How does a protein grip a sheet that is both oily and acidic? This site on a DUF3224 domain-containing protein from a Chloroflexota bacterium mixes leucines and valines with aspartates and glutamates. Covering nonpolar groups is generally favorable, but stripping water from the charges beside them is costly. The binder here is a 92-residue miniprotein that meets the site with three strands.

Target sequence: MTSTTWHASGEVIEREELLDGRCQVVLDGESDGSGDGAAGVVFAVSLVWLLGREGAIPLSEGYVTVADDAGELNASLDTGAVEASEETGAAAVRARFAVDAAEGELAGFSQLSGDAVGGARVTCDIEVGMESWSGELRLEEIE

Starting binder: KKKKKIYFFFFSHAEKDGDNEVVYIVVKALVREYDDDDGDVTVKLMKIRKKVTIDKNGNVDVDVVEVDVEDEEVYPLMQLLFSLSLSSLLSQ

Predicted starting complex, target first:
């Protein structure tokens, strides 16, 4: 099993209440190199969940793009949840995304090129505040 | 010179309006631009929202609800992605 972990942070670009009572957030960020993954990896994340509930709320939709100078991948939500942090009031997001497409050799993962079956996943453990977010994202290849 | 990275997001929401099915399709683009000369980075979110009404006979009406796009290169890409999303919706 091959994996890379990035510590990333960035901005909340959009926070929108949808017509059906769900919230969408769009995140933009970049790794800082403090994990085993390189700095300068870019992340774009979209998350959707139902407003007005307490406790852990399942994500209803999710999408993540990860890119560096060598490659890019797109992944869509497999499972995940959001929970408000009592200490900070930020939304704690833990999620797993299945990689749908990849180009090039993102973070040296050459086996992600093309339409290879067998999958890879991105997991995240991030906190999303009103204007900023931070946390960890991990790419792992599954045989 | 500027480097540009563009990330696209899709989502939709369906509801009934009498005998009609109404689907809102939204294409969003996150555009990240780097200015090598200044080292500046700008990030903008652009969106196109359309309302698709499908009556009981299968007739399709598309109404543009919102266009918030400021980039001549991004706009055609978003329109292409909307067309693909609409085609996928209608082939179900």
């Amino acid at each position: 099993m091959t994996s890379t972990t990035w510590h990333a942070s960035g901005e909340v670009i959009e926070r929108e209440e949808l017509l059906d009572g769900r919230c969408q957030v769009v995140l933009d960020g970049e790794s800082d190199g403090s994990g085993d993954g390189a700095a300068g990896v870019v992340f774009a994340v979209s998350l959707v969940w139902l407003l007005g509930r307490e406790g852990a709320i399942p994500l209803s939709e999710g999408y993540v793009t990860v890119a560096d100078d060598a490659g890019e991948l797109n992944a869509s939500l497999d499972t995940g949840a959001v929970e408000a942090s009592e200490e900070t009031g930020a939304a704690a997001v833990r999620a797993r995304f299945a990689v749908d497409a990849a180009e090039g050799e993102l973070a040296g993962f050459s086996q992600l090129s093309g339409d290879a079956v067998g999958g890879a996943r991105v997991t995240c453990d991030i906190e999303v505040g009103m204007e900023s977010w931070s946390g960890e994202l991990r790419l792992e290849e599954i045989e | 010179k500027k480097k540009k990275k563009i990330y696209f997001f899709f989502f939709s929401h369906a509801e009934k309006d009498g005998d009609n099915e109404v689907v809102y399709i939204v294409v969003k683009a996150l555009v990240r631009e780097y200015d090598d000369d200044d080292g500046d980075v700008t990030v903008k979110l652009m969106k196109i929202r359309k309302k698709v009404t499908i009556d009981k006979n299968g007739n399709v009406d598309v109404d543009v609800v919102e266009v918030d796009v400021e980039d001549e290169e991004v706009y055609p890409l978003m329109q292409l992605l909307f067309s693909l999303s609409l085609s996928s919706l209608l082939s179900q």

Nothing here was measured in a lab: the structures and all effects on binding are a model's predictions. Each step mutates the parent, meaning the best binder so far, and is compared with it.

## Step 1: Arg32→Glu

The binder's Arg32, on strand 2, forms salt bridges with target Asp28 and Glu30 and rests against Val42. What happens when its charge is reversed?

Prediction: Computed binding goes down sharply, and the model cannot place the binder reliably. Glutamate probably turns attraction to the two acids into repulsion.

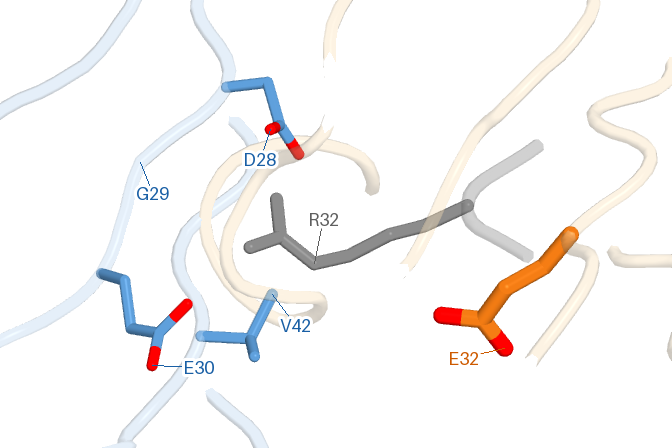
Arg32→Glu overlaid on the parent's pose, with the old side chain gray, the new one orange, and target Asp28, Gly29, Glu30 and Val42 blue. Here and below, any dashes link polar atoms that lie close in one sampled model; the text goes by what most predictions agree on, which may be fewer bonds.

## Step 2: Lys28→Arg + Arg32→Leu + Val43→Phe

Binder Lys28, on strand 2, pairs with target Glu14 and Glu16 and hydrogen-bonds to Gln24. Arg32 holds its two acids, and Val43, on strand 3, touches target Ile13 and Asp28. How does a greasier combination fare?

Prediction: It scores below the parent, with no dependable pose. Losing the Arg32 salt bridges is a plausible cause, though the three mutations cannot be separated.

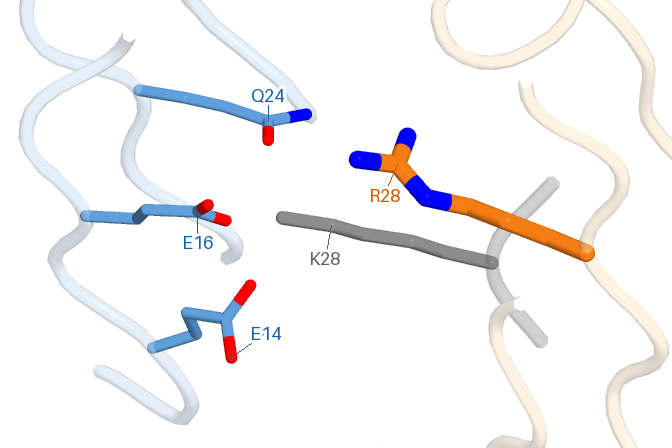
Lys28→Arg overlaid on the parent's pose, near target Glu14, Glu16 and Gln24.

## Step 3: Lys5→Arg

Lys5, on the binder's first strand, only grazes target Asp68. Does a different positive side chain matter here?

Prediction: The variant comes out ahead and becomes the parent. Arg5 lies against target Ala67, hydrogen-bonds to the backbone of Asp68 and forms a salt bridge with Glu72. Arginine's longer reach and broad guanidinium group likely engage partners that lysine misses.

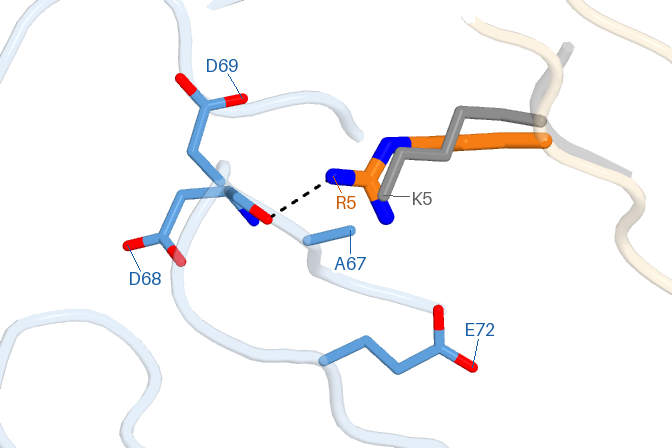
Lys5→Arg with target Ala67, Asp68, Asp69 and Glu72.

## Step 4: Tyr7→Met

Further along strand 1, Tyr7 covers target Ala44 and Thr65. What if a flexible chain replaces the ring?

Prediction: Computed binding is essentially unchanged, and the parent keeps tyrosine. Methionine covers the same two residues, suggesting that nonpolar bulk matters more here than an aromatic ring.

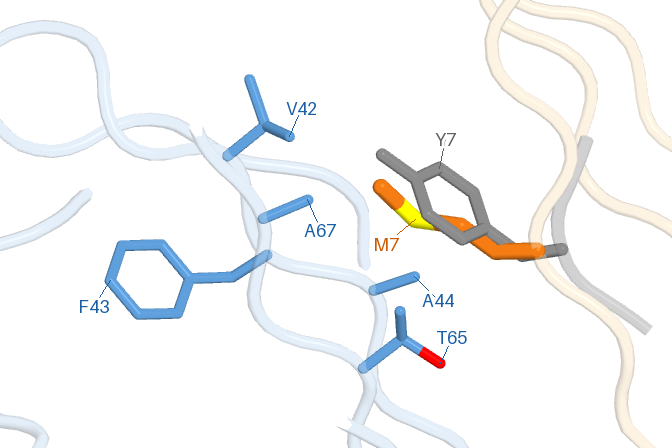
Tyr7→Met with target Val42, Ala44, Thr65 and Ala67.

## Step 5: His13→Tyr

His13, also on strand 1, leans on Asp20 in a target loop. How does a larger ring compare?

Prediction: It scores far above the parent and is carried forward. Tyr13 contacts target Leu18 and Leu19 as well as Asp20, and binder Leu30 picks up target Val26. Tyrosine seems to suit this spot, where leucines border a polar loop, by offering both a broad ring and a polar tip.

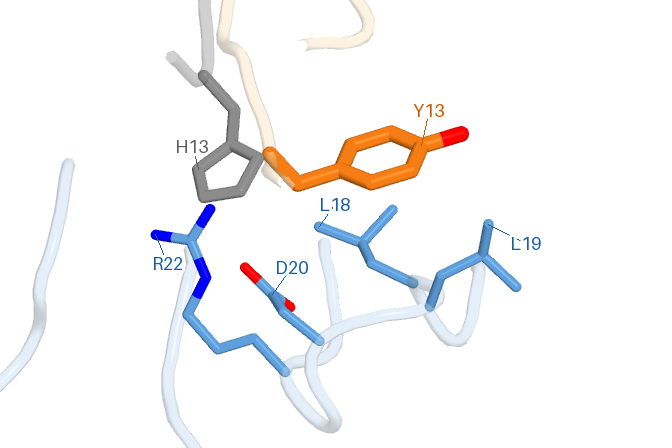
His13→Tyr with target Leu18, Leu19, Asp20 and Arg22.

## Step 6: Arg5→Glu + Tyr7→Arg + Leu30→Gly

Binder Arg5 engages target Asp68 and Glu72, Tyr7 covers target Ala44 and Thr65, and Leu30, on strand 2, sits against target Ile13, Val26 and Asp28. What follows from changing all three?

Prediction: Computed binding goes down steeply. Arg7 keeps target Thr65 and pairs with Glu72, but Glu5 loses the old polar links and Gly30 has no lasting contact. An extra acid and a hole in the packing could both contribute.

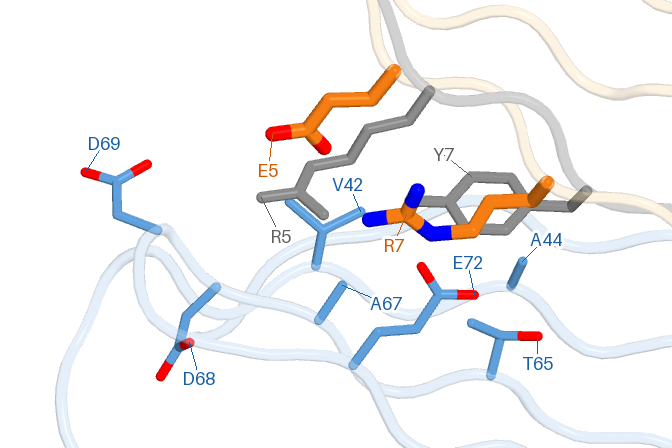
Tyr7→Arg + Arg5→Glu with target Val42, Ala44, Thr65, Asp68 and Glu72.

## Step 7: Tyr13→Lys + Tyr24→Lys + Arg32→Pro

The binder's Tyr13 and its strand 2 neighbor Tyr24 both touch target Leu19, while Arg32 bridges target Asp28 and Glu30. What do two lysines and a proline do?

Prediction: The variant comes out far behind, and its placement is uncertain. The likely costs are less cover for the target's leucines, lost salt bridges, and a proline that lacks the backbone NH used in strand pairing.

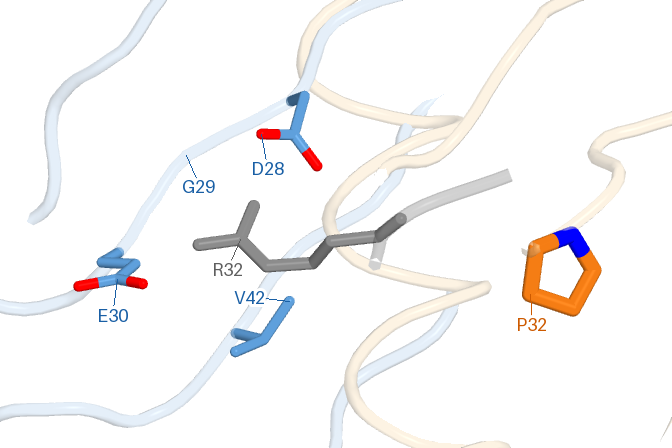
Arg32→Pro overlaid on the parent's pose, near target Asp28, Gly29, Glu30 and Val42.

## Step 8: Tyr13→His + Glu15→Asp + Val43→Asp

Binder Tyr13 spans target Leu18 through Asp20, Glu15 on the same strand brushes target Leu19, and Val43 meets target Ile13 and Asp28. How does this more polar set do?

Prediction: It scores far below the parent and yields no trustworthy pose. Step 5 already ranks histidine below tyrosine, and Asp43 may add repulsion from target Asp28.

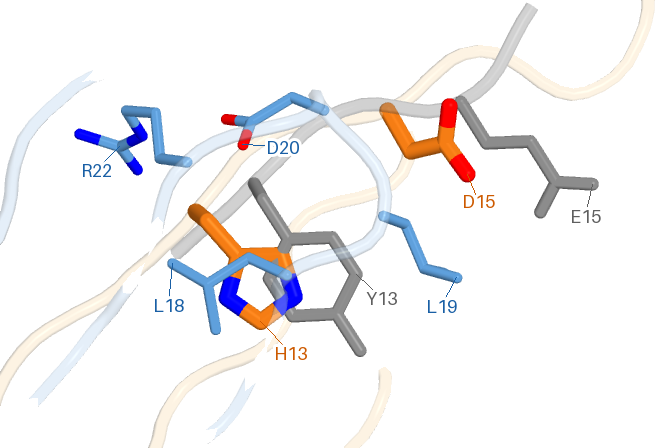
Tyr13→His + Glu15→Asp with target Leu18, Leu19, Asp20 and Arg22.

## Step 9: Ala14→Lys

Ala14, on the binder's first strand, has only a glancing contact with target Asp20. Does a positive charge make a difference?

Prediction: The two designs score about level, so the parent stays. Lys14 is just as marginal to the interface, apparently forming no salt bridge.

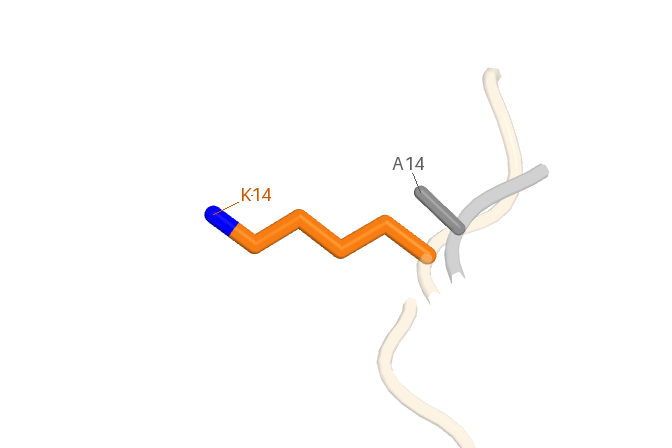
Ala14→Lys, with no target residue near enough to draw.

## Step 10: Phe10→Val + Ala14→Lys + Lys28→His

On strand 1, Phe10 skims target Glu61 and Tyr63, and Ala14 skims target Asp20. Binder Lys28 has salt bridges to target Glu14 and Glu16 and a hydrogen bond to Gln24. Where does this trio land?

Prediction: Computed binding goes up, and all three mutations enter the parent. The contacts do not explain it: the new side chains hardly reach the target, and the Lys28 bridges are gone. Lys14 alone is neutral, which points toward Val10, His28 or the combination.

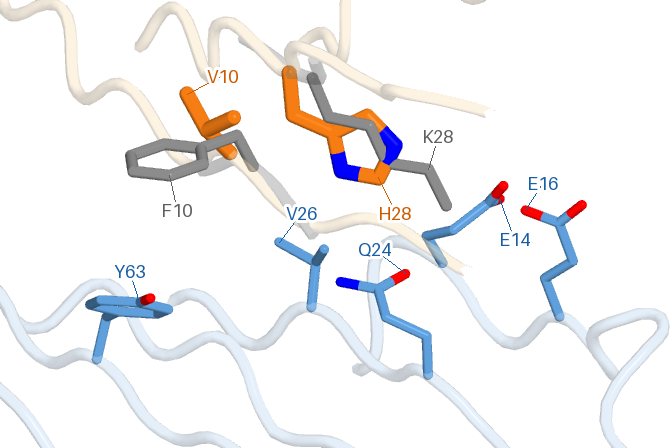
Lys28→His + Phe10→Val with target Glu14, Glu16, Gln24, Val26 and Tyr63.

## Step 11: Phe9→Trp + Phe11→Thr + Val43→Lys

In the middle of strand 1, Phe9 lies on target Ala44, Val45, Ser46 and Tyr63, and Phe11 on target Leu18 and Gln24. Binder Val43 touches target Ile13 and Asp28. What does reshaping this surface do?

Prediction: The variant comes out far behind, despite new polar contacts. Trp9 hydrogen-bonds to target Ser46, and Lys43 pairs with target Glu11 and Asp28. Thr11, however, trades its old partners for target Tyr63, and binder Leu30 loses target Val26. The lost packing may outweigh the new bonds.

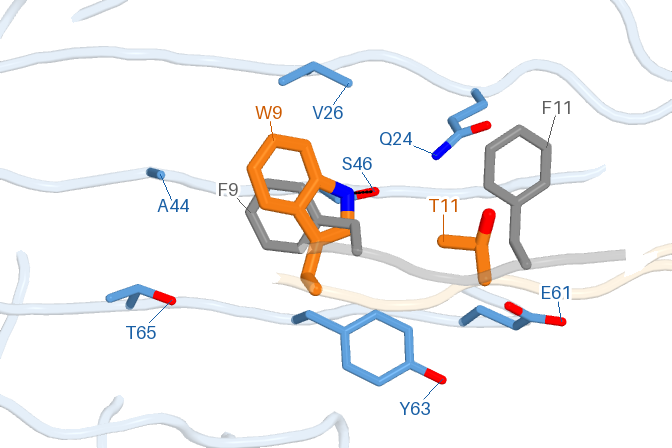
Phe9→Trp + Phe11→Thr with target Gln24, Val26, Ala44, Ser46 and Tyr63.

## Step 12: Ser12→Gln

Binder Ser12, on strand 1, makes a backbone hydrogen bond to target Arg22. Does a longer side chain change anything?

Prediction: Computed binding holds steady, and serine stays. Gln12 makes the same bond, presumably because a backbone contact depends little on the side chain.

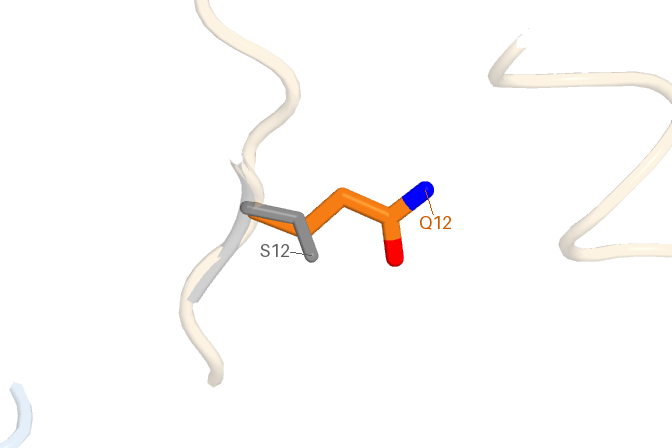
Ser12→Gln, with no target residue within drawing range.

## Step 13: Phe11→Tyr + Tyr24→Arg + Arg32→Lys

Binder Phe11 covers target Leu18 and Gln24, Tyr24 touches target Leu19, and Arg32 pairs with target Asp28 and Glu30. How do two conservative swaps and a new arginine fare?

Prediction: They score far below the parent, without a reliable pose. Lysine may span the two acids less well than arginine, and the other mutations bring polar groups toward leucines. No single culprit can be named.

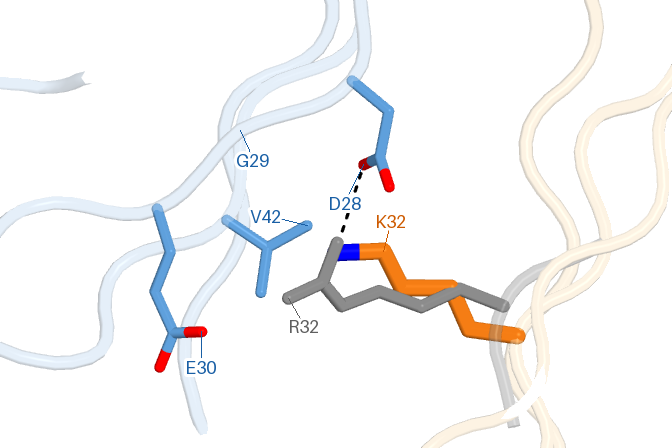
Arg32→Lys with target Asp28, Gly29, Glu30 and Val42.

## Step 14: Tyr7→Trp + Ser12→His + Tyr13→Asp

In this parent, Tyr7 covers target Val42, Ala44 and Thr65, Ser12 bonds to target Arg22, and Tyr13 rests on target Leu18 and Leu19. What is the net effect of replacing them?

Prediction: Computed binding goes down. Trp7 keeps its packing and adds a hydrogen bond to target Glu72, while His12 retains the backbone bond. Asp13 still touches the leucines and bonds to the loop's backbone, but its charge sits close to target Asp20, a likely penalty.

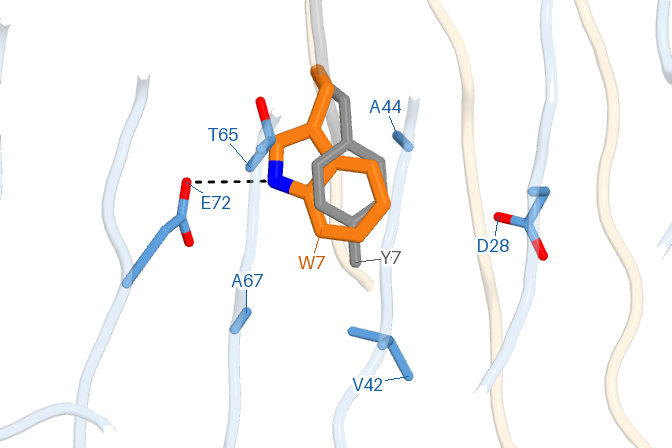
Tyr7→Trp with target Val42, Ala44, Thr65 and Glu72.

## Step 15: Lys3→Arg

Near the start of strand 1, Lys3 forms a salt bridge with target Asp69. What does arginine do here?

Prediction: It roughly ties with the parent, which keeps lysine. Arg3 scarcely reaches target Asp69, so this peripheral bridge probably contributes little.

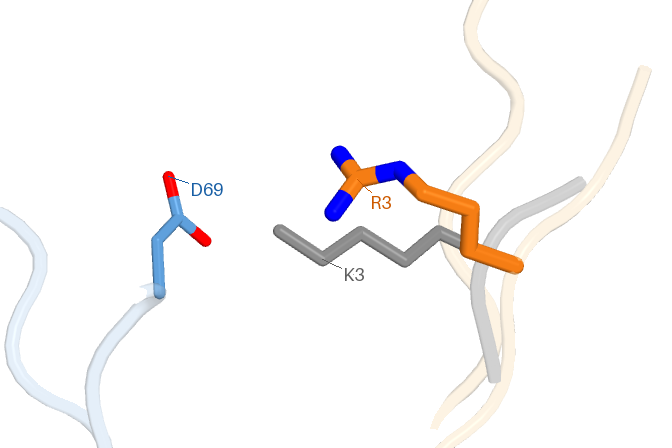
Lys3→Arg with target Asp69.

## Step 16: Tyr13→Phe

The binder's Tyr13 lies against target Leu18 and Leu19. Does removing its hydroxyl matter?

Prediction: The variant comes out behind. Phe13 touches the same leucines, so the contacts offer no explanation. The hydroxyl may suit the polar surroundings of the loop.

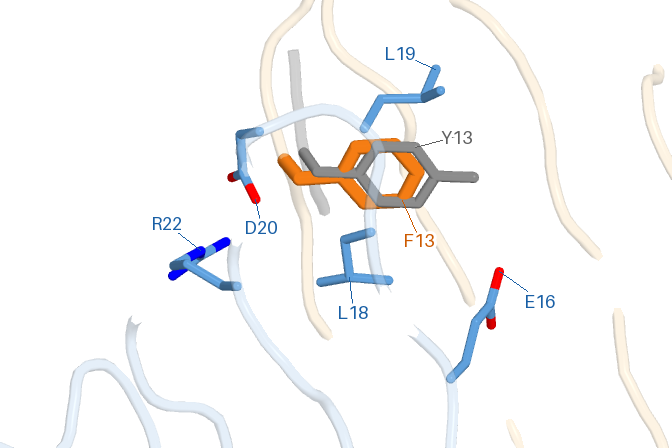
Tyr13→Phe with target Glu16, Leu18, Leu19, Asp20 and Arg22.

## Step 17: Arg49→Trp

Arg49, on the binder's third strand, pairs with target Glu16. What if a large ring takes its place?

Prediction: Computed binding goes down by a wide margin. Trp49 touches target Glu16 but cannot balance its charge. Contacts shift elsewhere too, including loss of binder Ser12's bond to target Arg22, so the salt bridge may help seat the whole sheet.

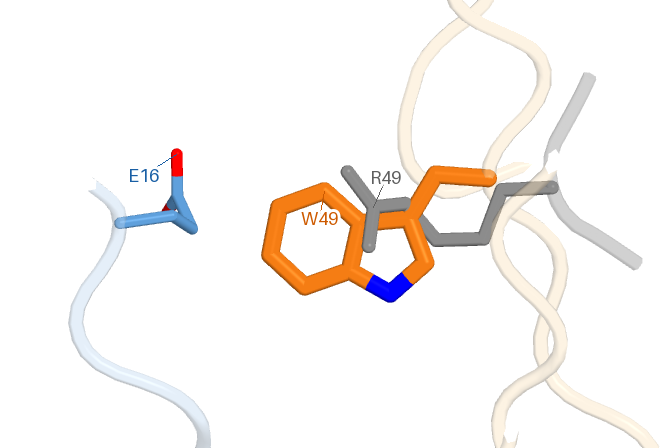
Arg49→Trp with target Glu16.

## Step 18: Phe11→Glu

Binder Phe11 sits on target Leu18 and Gln24. How does an acid fare in its place?

Prediction: It scores far below the parent. The new glutamate hydrogen-bonds to target Gln24 and Ser46 and touches Tyr63, but leaves Leu18. Binder Glu66 also ends up near target Glu16. The hydrogen bonds probably cannot repay the lost packing and the cost of pulling a charge out of water.

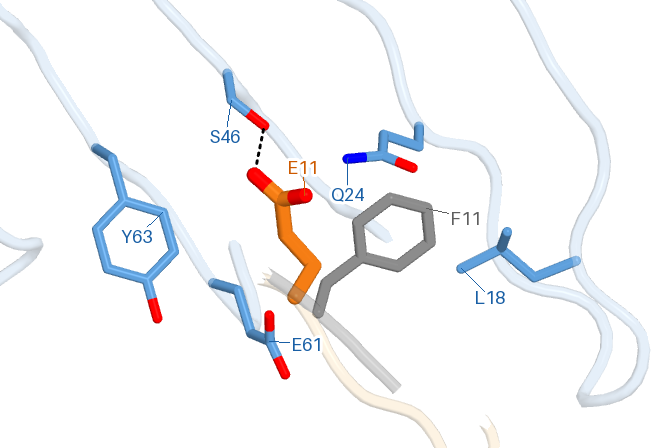
Phe11→Glu with target Leu18, Gln24, Ser46, Glu61 and Tyr63.

## What this target wants

The best design of the series is the variant from step 10, carrying Lys5→Arg + Phe10→Val + His13→Tyr + Ala14→Lys + Lys28→His. It comes out far ahead of the start in the prediction, with a confidently modelled interface.

Final binder: KKKKRIYFFVFSYKEKDGDNEVVYIVVHALVREYDDDDGDVTVKLMKIRKKVTIDKNGNVDVDVVEVDVEDEEVYPLMQLLFSLSLSSLLSQ

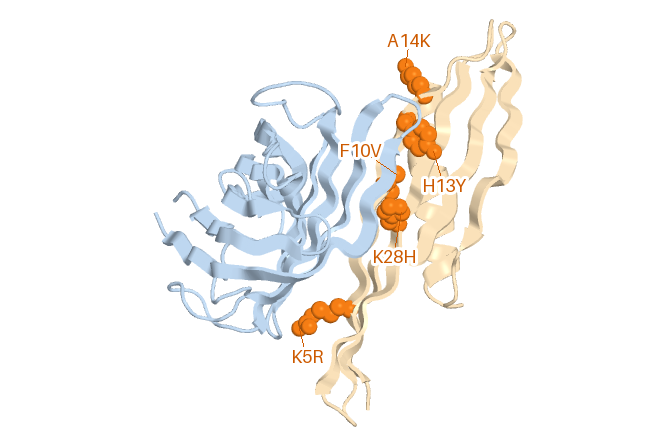
The final complex, with the target pale blue, the binder pale orange and side chains that differ from the start as orange spheres.

The predictions favor a nonpolar center, built from the binder's Tyr7, Phe9, Phe11, Leu30 and Val43, lying across the target's sheet. Position 7 accepts methionine, whereas position 11 does poorly with an acid. The other three are changed only in combinations, so their individual needs are less certain. Beside target Leu18 and Leu19, binder position 13 prefers tyrosine to both histidine and phenylalanine, with Tyr24 adding cover.

Around that center, the predictions favor positive side chains that reach the target's acids: Arg32 at target Asp28 and Glu30, Arg49 at target Glu16, and Arg5, which in the final model bonds to the backbone of target Asp68 and pairs with Asp69. Binder Lys47 also pairs with target Glu14 but is never varied. Not every salt bridge is needed, since the one from Lys3 can go at little computed cost and the best design lacks those from Lys28.

By these predictions, the things to avoid are acids facing the target's acids, the loss of Arg32 or Arg49, and small or charged side chains in the nonpolar center, even when they bring new hydrogen bonds or salt bridges.